Biochemist: The target is a J domain-containing protein from a Deltaproteobacteria bacterium, possibly just one domain of it: MWCLQGDSSSPAGRDEVKERPNFGEIDAARKLLGLGEEATLEEIKGSYRRLSRKYHPDLCHEEKKACEEMMRKINWAYETLISYVRNYRFSFREEDVRRSDPEEPLRRFYRDWMWGKEAK

The starting binder is a nanobody: QVQLVESGGGVVQPGRSLRLSCAASGSLFGVFTMGWYRQAPGKQRELVASIIIGNNDTNYADSVKGRFTISRDNSKNTMYLQMNSLKPEDTAVYYCYAEKVIGQGLTPENSKYYWGQGTQVTVSS

Folding the sequences together gives this model.
């Protein structure tokens, strides 16, 4: 199967922005951008900007064709990760938002122990 | 773990066309670029064409732009190189390749390349 994971779930009529990338594509893309297994959107954007400057035709220290190929890979990787982020379904339910907040244990401690009401 | 099999090479006269095929099989998970290199006698292997699998973005060597076209058949795990207006300087062994990322960054040590066995293209009168 040439299709990497074969995303056959794409509905008709809107896939010009696109099919969701599969894990293989996401994993390759984050590695190309030098990212670990977790990153914020700002970290993704930051890596893209840094690599784009490094391989920009006016600044690149490599052969011109090699820099162009690297830019193509960087652009593909960024577009892939952005597509993943853009199509991610975030929950806005209170419990899910609270659970995902790394500061929430501390806020809960103050609320339950010292203040009585949620301080947030 | 990726297996690539080229076909379609041969001997042709200048100005004629050939279409090379690369059938891919095995563990294709994580392959993000495929393409063709060629190596003429006494020369270094050079990139001819590449395609990024996820968006079909293509790139060509200056010497083949406008004459060669890389494409894929999404249903058959097969990549093609259509070679039109062939010239004697196109004579070479053509190799299909696939690229996986194995480490972080864009350096050569962070990629793994898989190669086919090569198919001979000879353009002569």
């Amino acid at each position: 199967m040439w299709c990497l994971q074969g995303d056959s779930s794409s509905p008709a009529g809107r896939d010009e922005v696109k099919e969701r990338p599969n894990f293989g594509e996401i994993d390759a893309a984050r590695k190309l951008l030098g990212l670990g297994e977790e990153a914020t959107l700002e970290e993704i954007k930051g890596s893209y900007r840094r690599l784009s400057r490094k391989y920009h035709p006016d600044l690149c220290h490599e052969e011109k064709k090699a820099c162009e190929e690297m830019m193509r890979k960087i652009n593909w990787a960024y577009e892939t990760l952005i597509s993943y982020v853009r199509n991610y379904r975030f929950s806005f339910r209170e419990e899910d938002v609270r659970r995902s907040d790394p500061e929430e244990p501390l806020r809960r401690f103050y609320r339950d122990w010292m203040w009585g009401k949620e301080a947030k | 773990q990726v297996q690539l099999v080229e076909s379609g090479g041969g001997v042709v006269q200048p100005g004629r066309s050939l279409r090379l095929s690369c059938a891919a099989s095995g563990s294709l998970f994580g392959v993000f670029t495929m393409g063709w290199y060629r190596q003429a006698p006494g020369k270094q292997r050079e990139l001819v064409a590449s395609i990024i699998i996820g968006n079909n973005d293509t790139n060509y060597a200056d010497s083949v732009k406008g004459r060669f076209t890389i494409s894929r058949d999404n249903s058959k795990n097969t990549m093609y190189l259509q070679m039109n207006s062939l010239k004697p300087e196109d004579t070479a062994v053509y190799y299909c390749y696939a690229e996986k990322v194995i480490g972080q960054g864009l350096t050569p040590e962070n990629s793994k390349y898989y190669w086919g066995q090569g198919t001979q293209v000879t353009v002569s009168s």

Where do they meet?

Structural biologist: Mainly on the target's helices, around Ala28, Lys31 and Leu32 and around Arg72, Lys73 and Trp76, with all three of the nanobody's CDR loops involved. Numbering is sequential along each chain and follows no antibody scheme. Every structure and outcome here is computed, and none is measured.

Biochemist: What does the first round, Ile52Phe, do?

Structural biologist: Ile52, in CDR2, rests against target Arg72 and Trp76. With phenylalanine, predicted affinity increases greatly, and this becomes the current lead. The ring keeps both partners and adds target Lys73, probably because a broad aromatic face suits the tryptophan and the long basic side chains. The pose also shifts: binder Ser50 loses its hydrogen bonds, while Ile53 gains a backbone hydrogen bond to target Trp76.

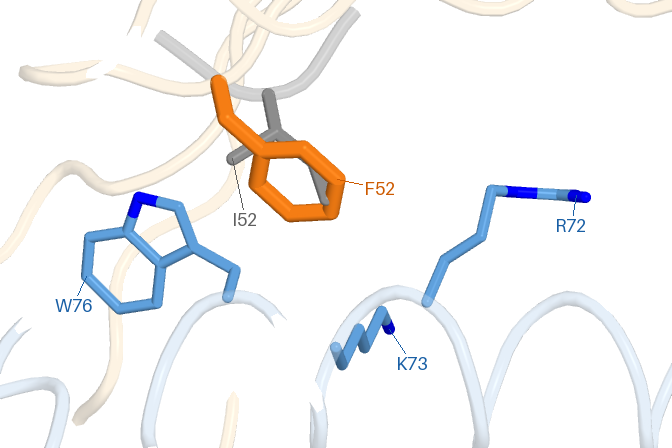
Ile52Phe, with the old side chain in gray, the new one in orange, and target Arg72, Lys73 and Trp76 in blue. Dashes in these pictures mark polar contacts in a single prediction; the text follows the consensus of the predictions, so the two can differ.

Biochemist: And Phe32Leu + Gly54His?

Structural biologist: Phe32, in CDR1, contacts target Leu32, Lys73 and Trp76, while Gly54 in CDR2 grazes target Glu19 and Glu25. Computed binding goes down sharply. No reliable pose emerges, so the cause could be the missing ring, crowding by histidine, or both.

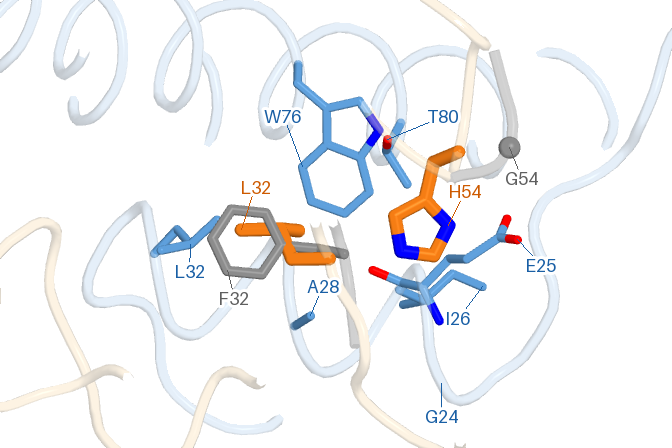
Phe32Leu + Gly54His, overlaid on the earlier pose near target Glu25, Leu32 and Trp76.

Biochemist: What about Asp57Gly + Ser111Leu?

Structural biologist: Asp57, in CDR2, sits near target Glu79, another negative charge; Ser111 in CDR3 has no steady partner. Predicted affinity is higher, and both mutations are carried forward. Leu111 brushes target Leu32 and Lys73, and binder Tyr113 gains a hydrogen bond to that lysine, though binder Leu106 loses some packing. Relief of charge repulsion is plausible, but neither mutation is tested alone.

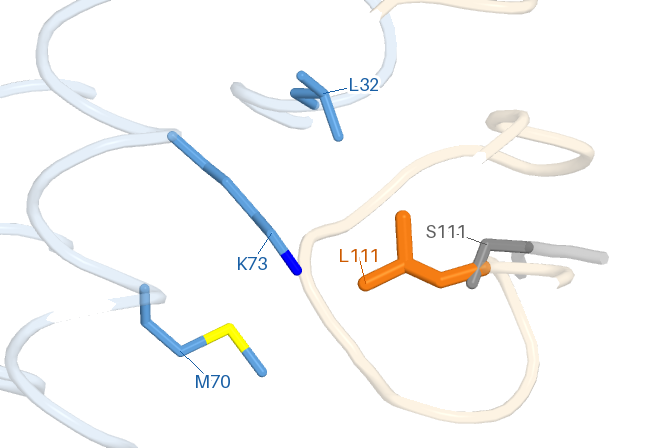
Ser111Leu beside target Leu32, Met70 and Lys73.

Biochemist: How does Phe32Asp + Ile53Val + Leu106Tyr + Tyr113Pro fare?

Structural biologist: Besides Phe32's packing and Tyr113's hydrogen bond, this involves Ile53, which meets target Glu25 and Trp76, and CDR3's Leu106, against target Met70, Lys73 and Ile74. Predicted affinity is much lower, and the pose is uncertain. Burying a charge at position 32 may be costly, but any of the four could contribute.

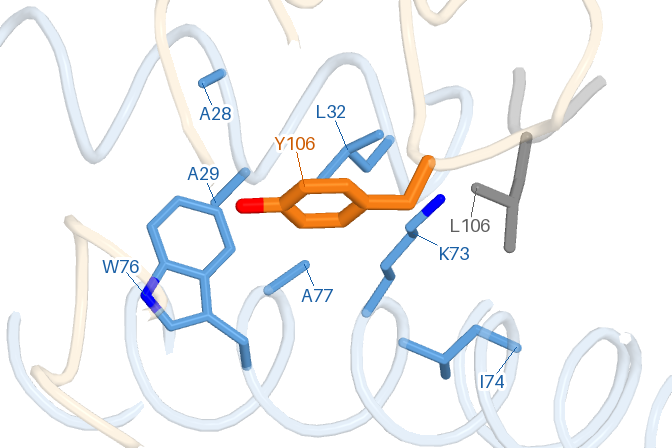
Leu106Tyr, overlaid on the earlier pose near target Leu32, Lys73 and Ile74.

Biochemist: And Leu106Ile alone?

Structural biologist: The leucine lies against target Met70, Lys73 and Ile74. Computed binding is about the same, so the current lead stays. Isoleucine keeps those partners and adds target Leu32, Leu51 and Tyr55, with backbone hydrogen bonds. Either aliphatic side chain seems to fit, and extra contacts need not mean a gain.

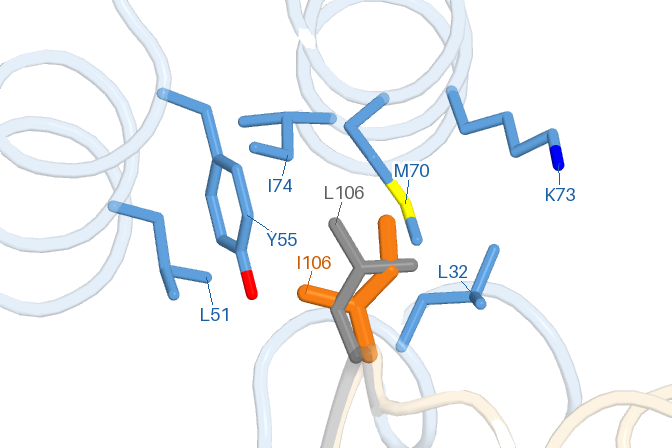
Leu106Ile among target Leu32, Leu51, Tyr55, Met70, Lys73 and Ile74.

Biochemist: What happens with Asn55Val?

Structural biologist: This CDR2 asparagine only skims target Trp76 and Glu79. Predicted affinity decreases. Valine picks up target Thr80, so the contacts don't explain the loss; perhaps the loop's shape favors asparagine.

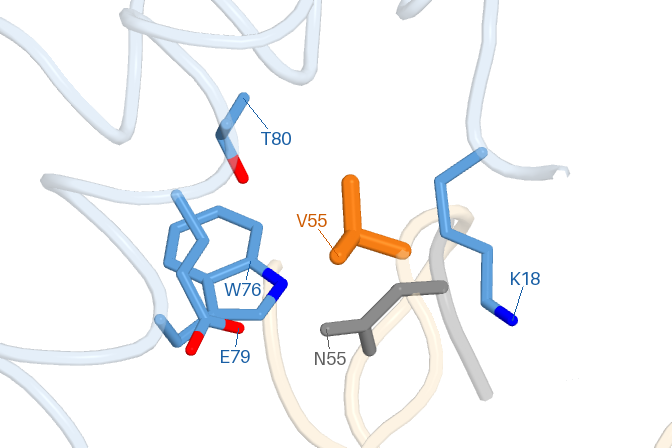
Asn55Val near target Lys18, Trp76, Glu79 and Thr80.

Biochemist: And with Phe29Ser + Ile53Ser?

Structural biologist: Phe29, in CDR1, covers target Phe23, Gly24 and Asp27; Ile53 leans on target Glu25, its backbone bonded to Trp76. Predicted affinity is essentially unchanged, and the current lead stands. Ser29 gives up that packing, while Ser53 and the backbone of binder Gly54 gain hydrogen bonds to target Glu25. The effects may cancel.

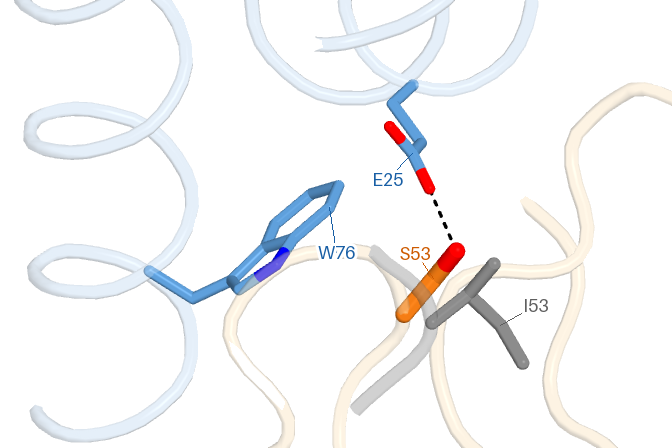
Ile53Ser with target Glu25 and Trp76.

Biochemist: What does Phe32Tyr + Phe52Pro do?

Structural biologist: Both rings touch target Lys73 and Trp76, with Phe32 also on target Leu32 and Phe52 on target Arg72. Computed binding goes down a long way. The pose moves, neither replacement reaches Lys73, and proline keeps only Trp76. Thinner packing is a likely cause, though the blame can't be divided.

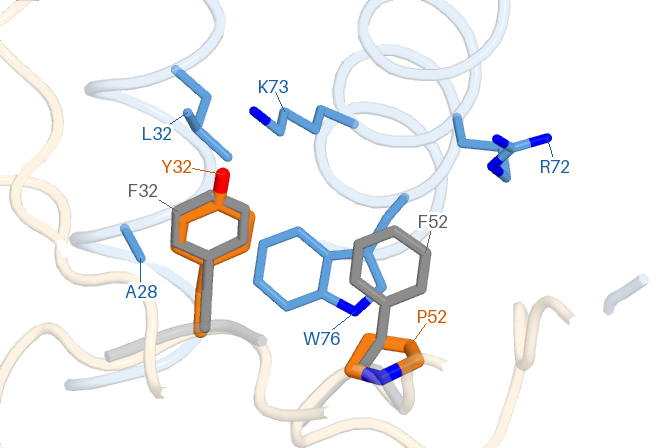
Phe32Tyr + Phe52Pro with target Ala28, Leu32, Arg72, Lys73 and Trp76.

Biochemist: How about Phe32Val + Gly57Leu?

Structural biologist: Phe32 spans target Leu32, Lys73 and Trp76, whereas Gly57 has no lasting contact. The pair gives far lower predicted affinity. Valine retains only Trp76, Leu57 finds no partner, and binder Ile53 and Tyr113 lose their hydrogen bonds. Valine looks too small, although losing glycine's flexibility may also matter.

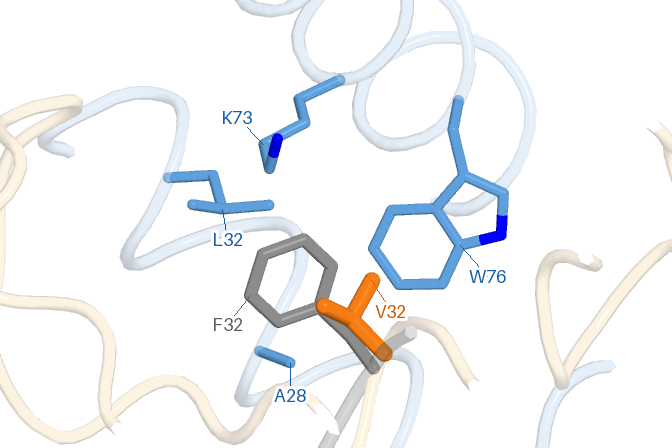
Phe32Val facing target Ala28, Leu32, Lys73 and Trp76.

Biochemist: And Phe52Gln + Asn59Thr + Val101Arg + Leu106Val?

Structural biologist: In CDR2, Phe52 and Asn59 share target Arg72. In CDR3, Val101 meets target Ala28, Lys31 and Leu32, and Leu106 the patch around target Ile74. Predicted affinity decreases steeply, with no dependable pose to inspect. Lost hydrophobic packing or an arginine near target Lys31 might be responsible.

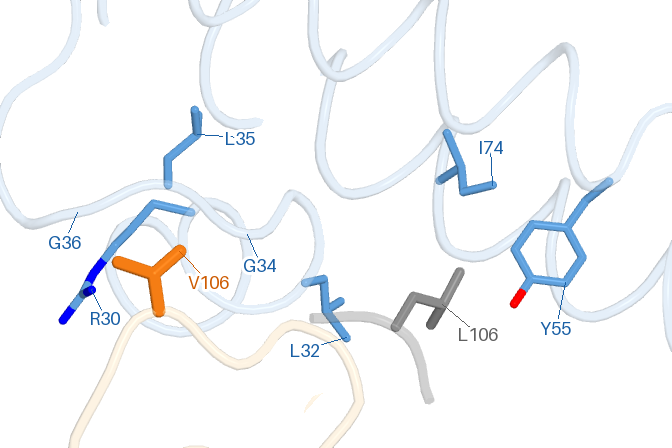
Leu106Val, overlaid on the earlier pose near target Leu32, Tyr55 and Ile74.

Biochemist: What about Phe52Thr by itself?

Structural biologist: The ring lies across target Arg72, Lys73 and Trp76. Without it, computed binding goes down heavily. Threonine reaches only Trp76. This round isolates position 52 and suggests that a small side chain cannot cover this surface.

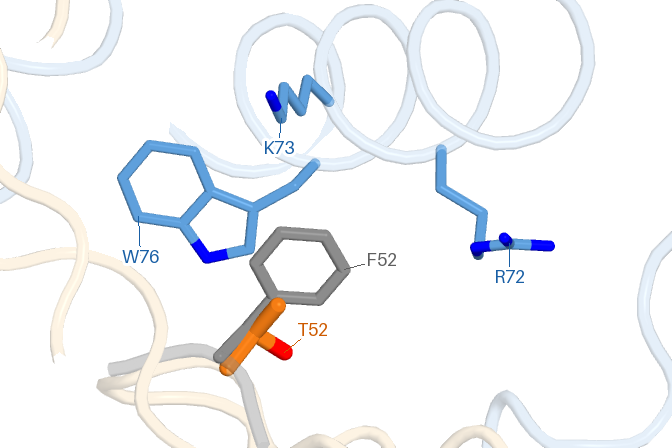
Phe52Thr beside target Arg72, Lys73 and Trp76.

Biochemist: And Phe32Val + Phe52Val?

Structural biologist: These are the rings sharing target Lys73 and Trp76. Predicted affinity is far lower, and the binder can't be placed with confidence. Hydrophobic character alone is apparently not enough for this pair.

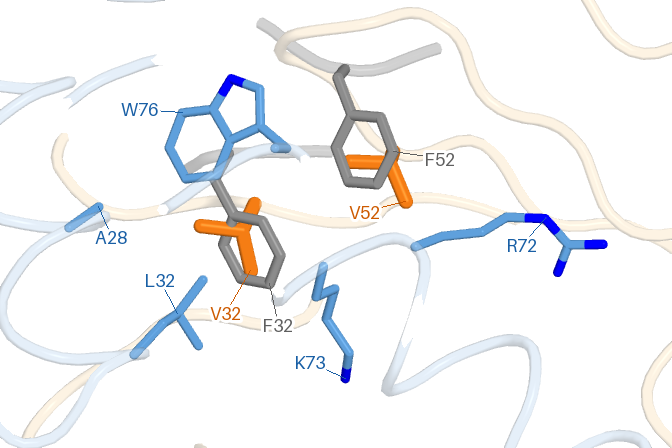
Phe32Val + Phe52Val with target Leu32, Arg72, Lys73 and Trp76.

Biochemist: What comes of Phe52Arg + Asn56Ile + Gly103Tyr + Leu106Met?

Structural biologist: Phe52 and Leu106 pack around target Lys73, CDR2's Asn56 has no stable partner, and CDR3's Gly103 grazes target Lys31. There is a large decrease in predicted affinity, and the pose is unresolved. Arginine may be repelled by target Arg72 and Lys73, but the other mutations cloud that reading.

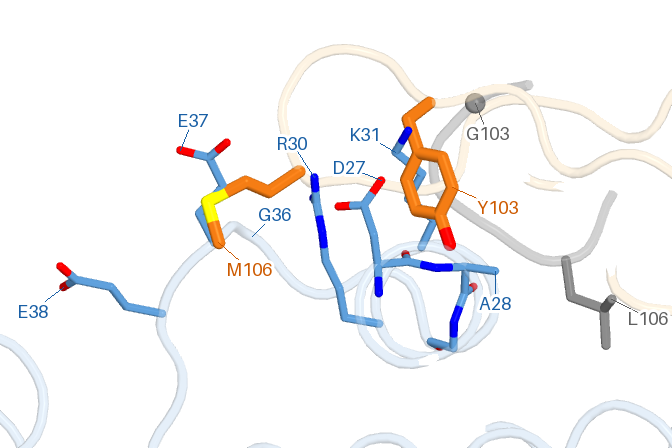
Leu106Met + Gly103Tyr, overlaid on the earlier pose near target Ala28, Arg30 and Lys31.

Biochemist: And Phe29Ser + Thr33Ser + Ile53Ser + Gln104Ile?

Structural biologist: Phe29 covers target Phe23, Gly24 and Asp27, and Ile53 meets target Glu25 and Trp76. CDR1's Thr33 has no steady contact, while CDR3's Gln104 rests on target Lys31. Computed binding goes up, making this the current lead. The hydrogen bonds to Glu25 reappear, Ile104 sits against target Gly34, and Ser29 and Ser33 have no regular partners. Since Phe29Ser + Ile53Ser is neutral alone, the gain probably involves Thr33Ser, Gln104Ile or their interplay with that pair.

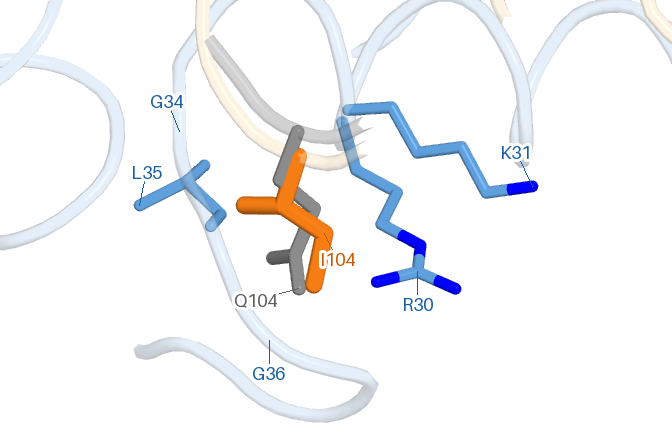
Gln104Ile near target Lys31, Gly34 and Leu35.

Biochemist: What does Phe32Met + Asn55Gln + Asn59Glu + Gly105Trp do?

Structural biologist: Phe32 has its usual partners, Asn55 now touches target Lys18, and Asn59 target Arg72. Gly105 in CDR3 bonds backbone to backbone with target Lys31. Predicted affinity is much lower. Gln55 only brushes Lys18 and binder Leu106 loses a contact with target Tyr55, yet methionine keeps the ring's partners and tryptophan adds target Leu33, Gly34 and Leu51. The contacts don't account for so large a drop.

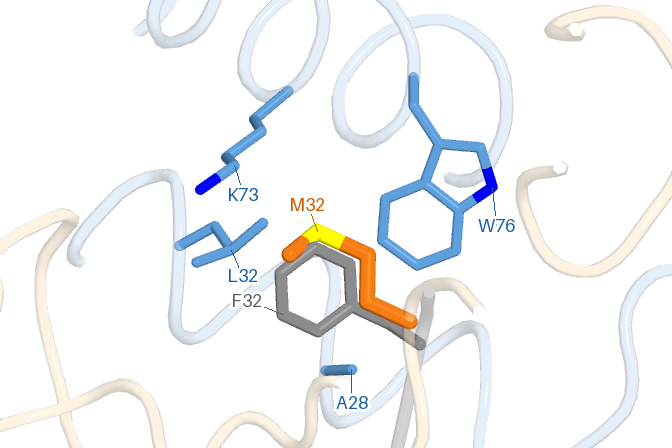
Phe32Met among target Ala28, Leu32, Lys73 and Trp76.

Biochemist: Which design is best overall?

Structural biologist: The one with Ile52Phe, then Asp57Gly + Ser111Leu, then Phe29Ser + Thr33Ser + Ile53Ser + Gln104Ile. Its predicted affinity is far higher than the starting design's, and its interface is modelled with moderate confidence. Its sequence is: QVQLVESGGGVVQPGRSLRLSCAASGSLSGVFSMGWYRQAPGKQRELVASIFSGNNGTNYADSVKGRFTISRDNSKNTMYLQMNSLKPEDTAVYYCYAEKVIGIGLTPENLKYYWGQGTQVTVSS

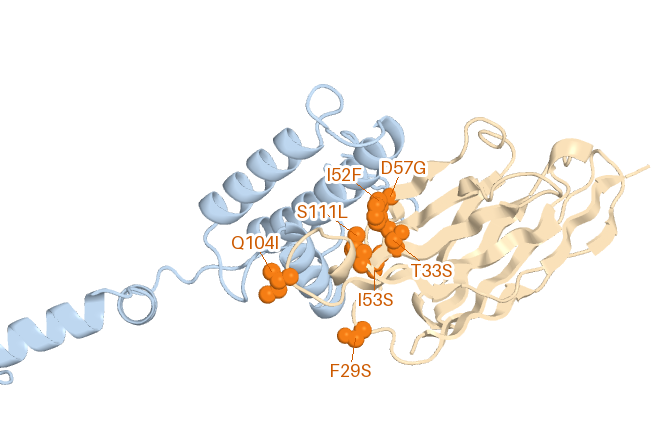
The final complex, with the target in pale blue, the binder in pale orange and side chains that differ from the start as orange spheres.

Biochemist: So what does this target want from a binder?

Structural biologist: The predictions favor phenylalanine at binder positions 52 and 32, both against target Lys73 and Trp76. The evidence is direct for 52, whereas 32 only changes alongside other positions. In CDR3, they favor leucine or isoleucine at 106, by target Met70 and Ile74. The best model also has Val101 against target Leu32, Ile104 against target Gly34, and Gly105 bonded to the backbone of target Lys31.

Polar contacts complete that interface: binder Glu99 and Tyr113 engage target Lys73, binder Ser53 and Gly54 bond to target Glu25, and asparagine is preferred to valine at binder position 55. The predictions argue against small or charged replacements for the two rings and, more tentatively, against an acidic side chain at binder position 57, near target Glu79.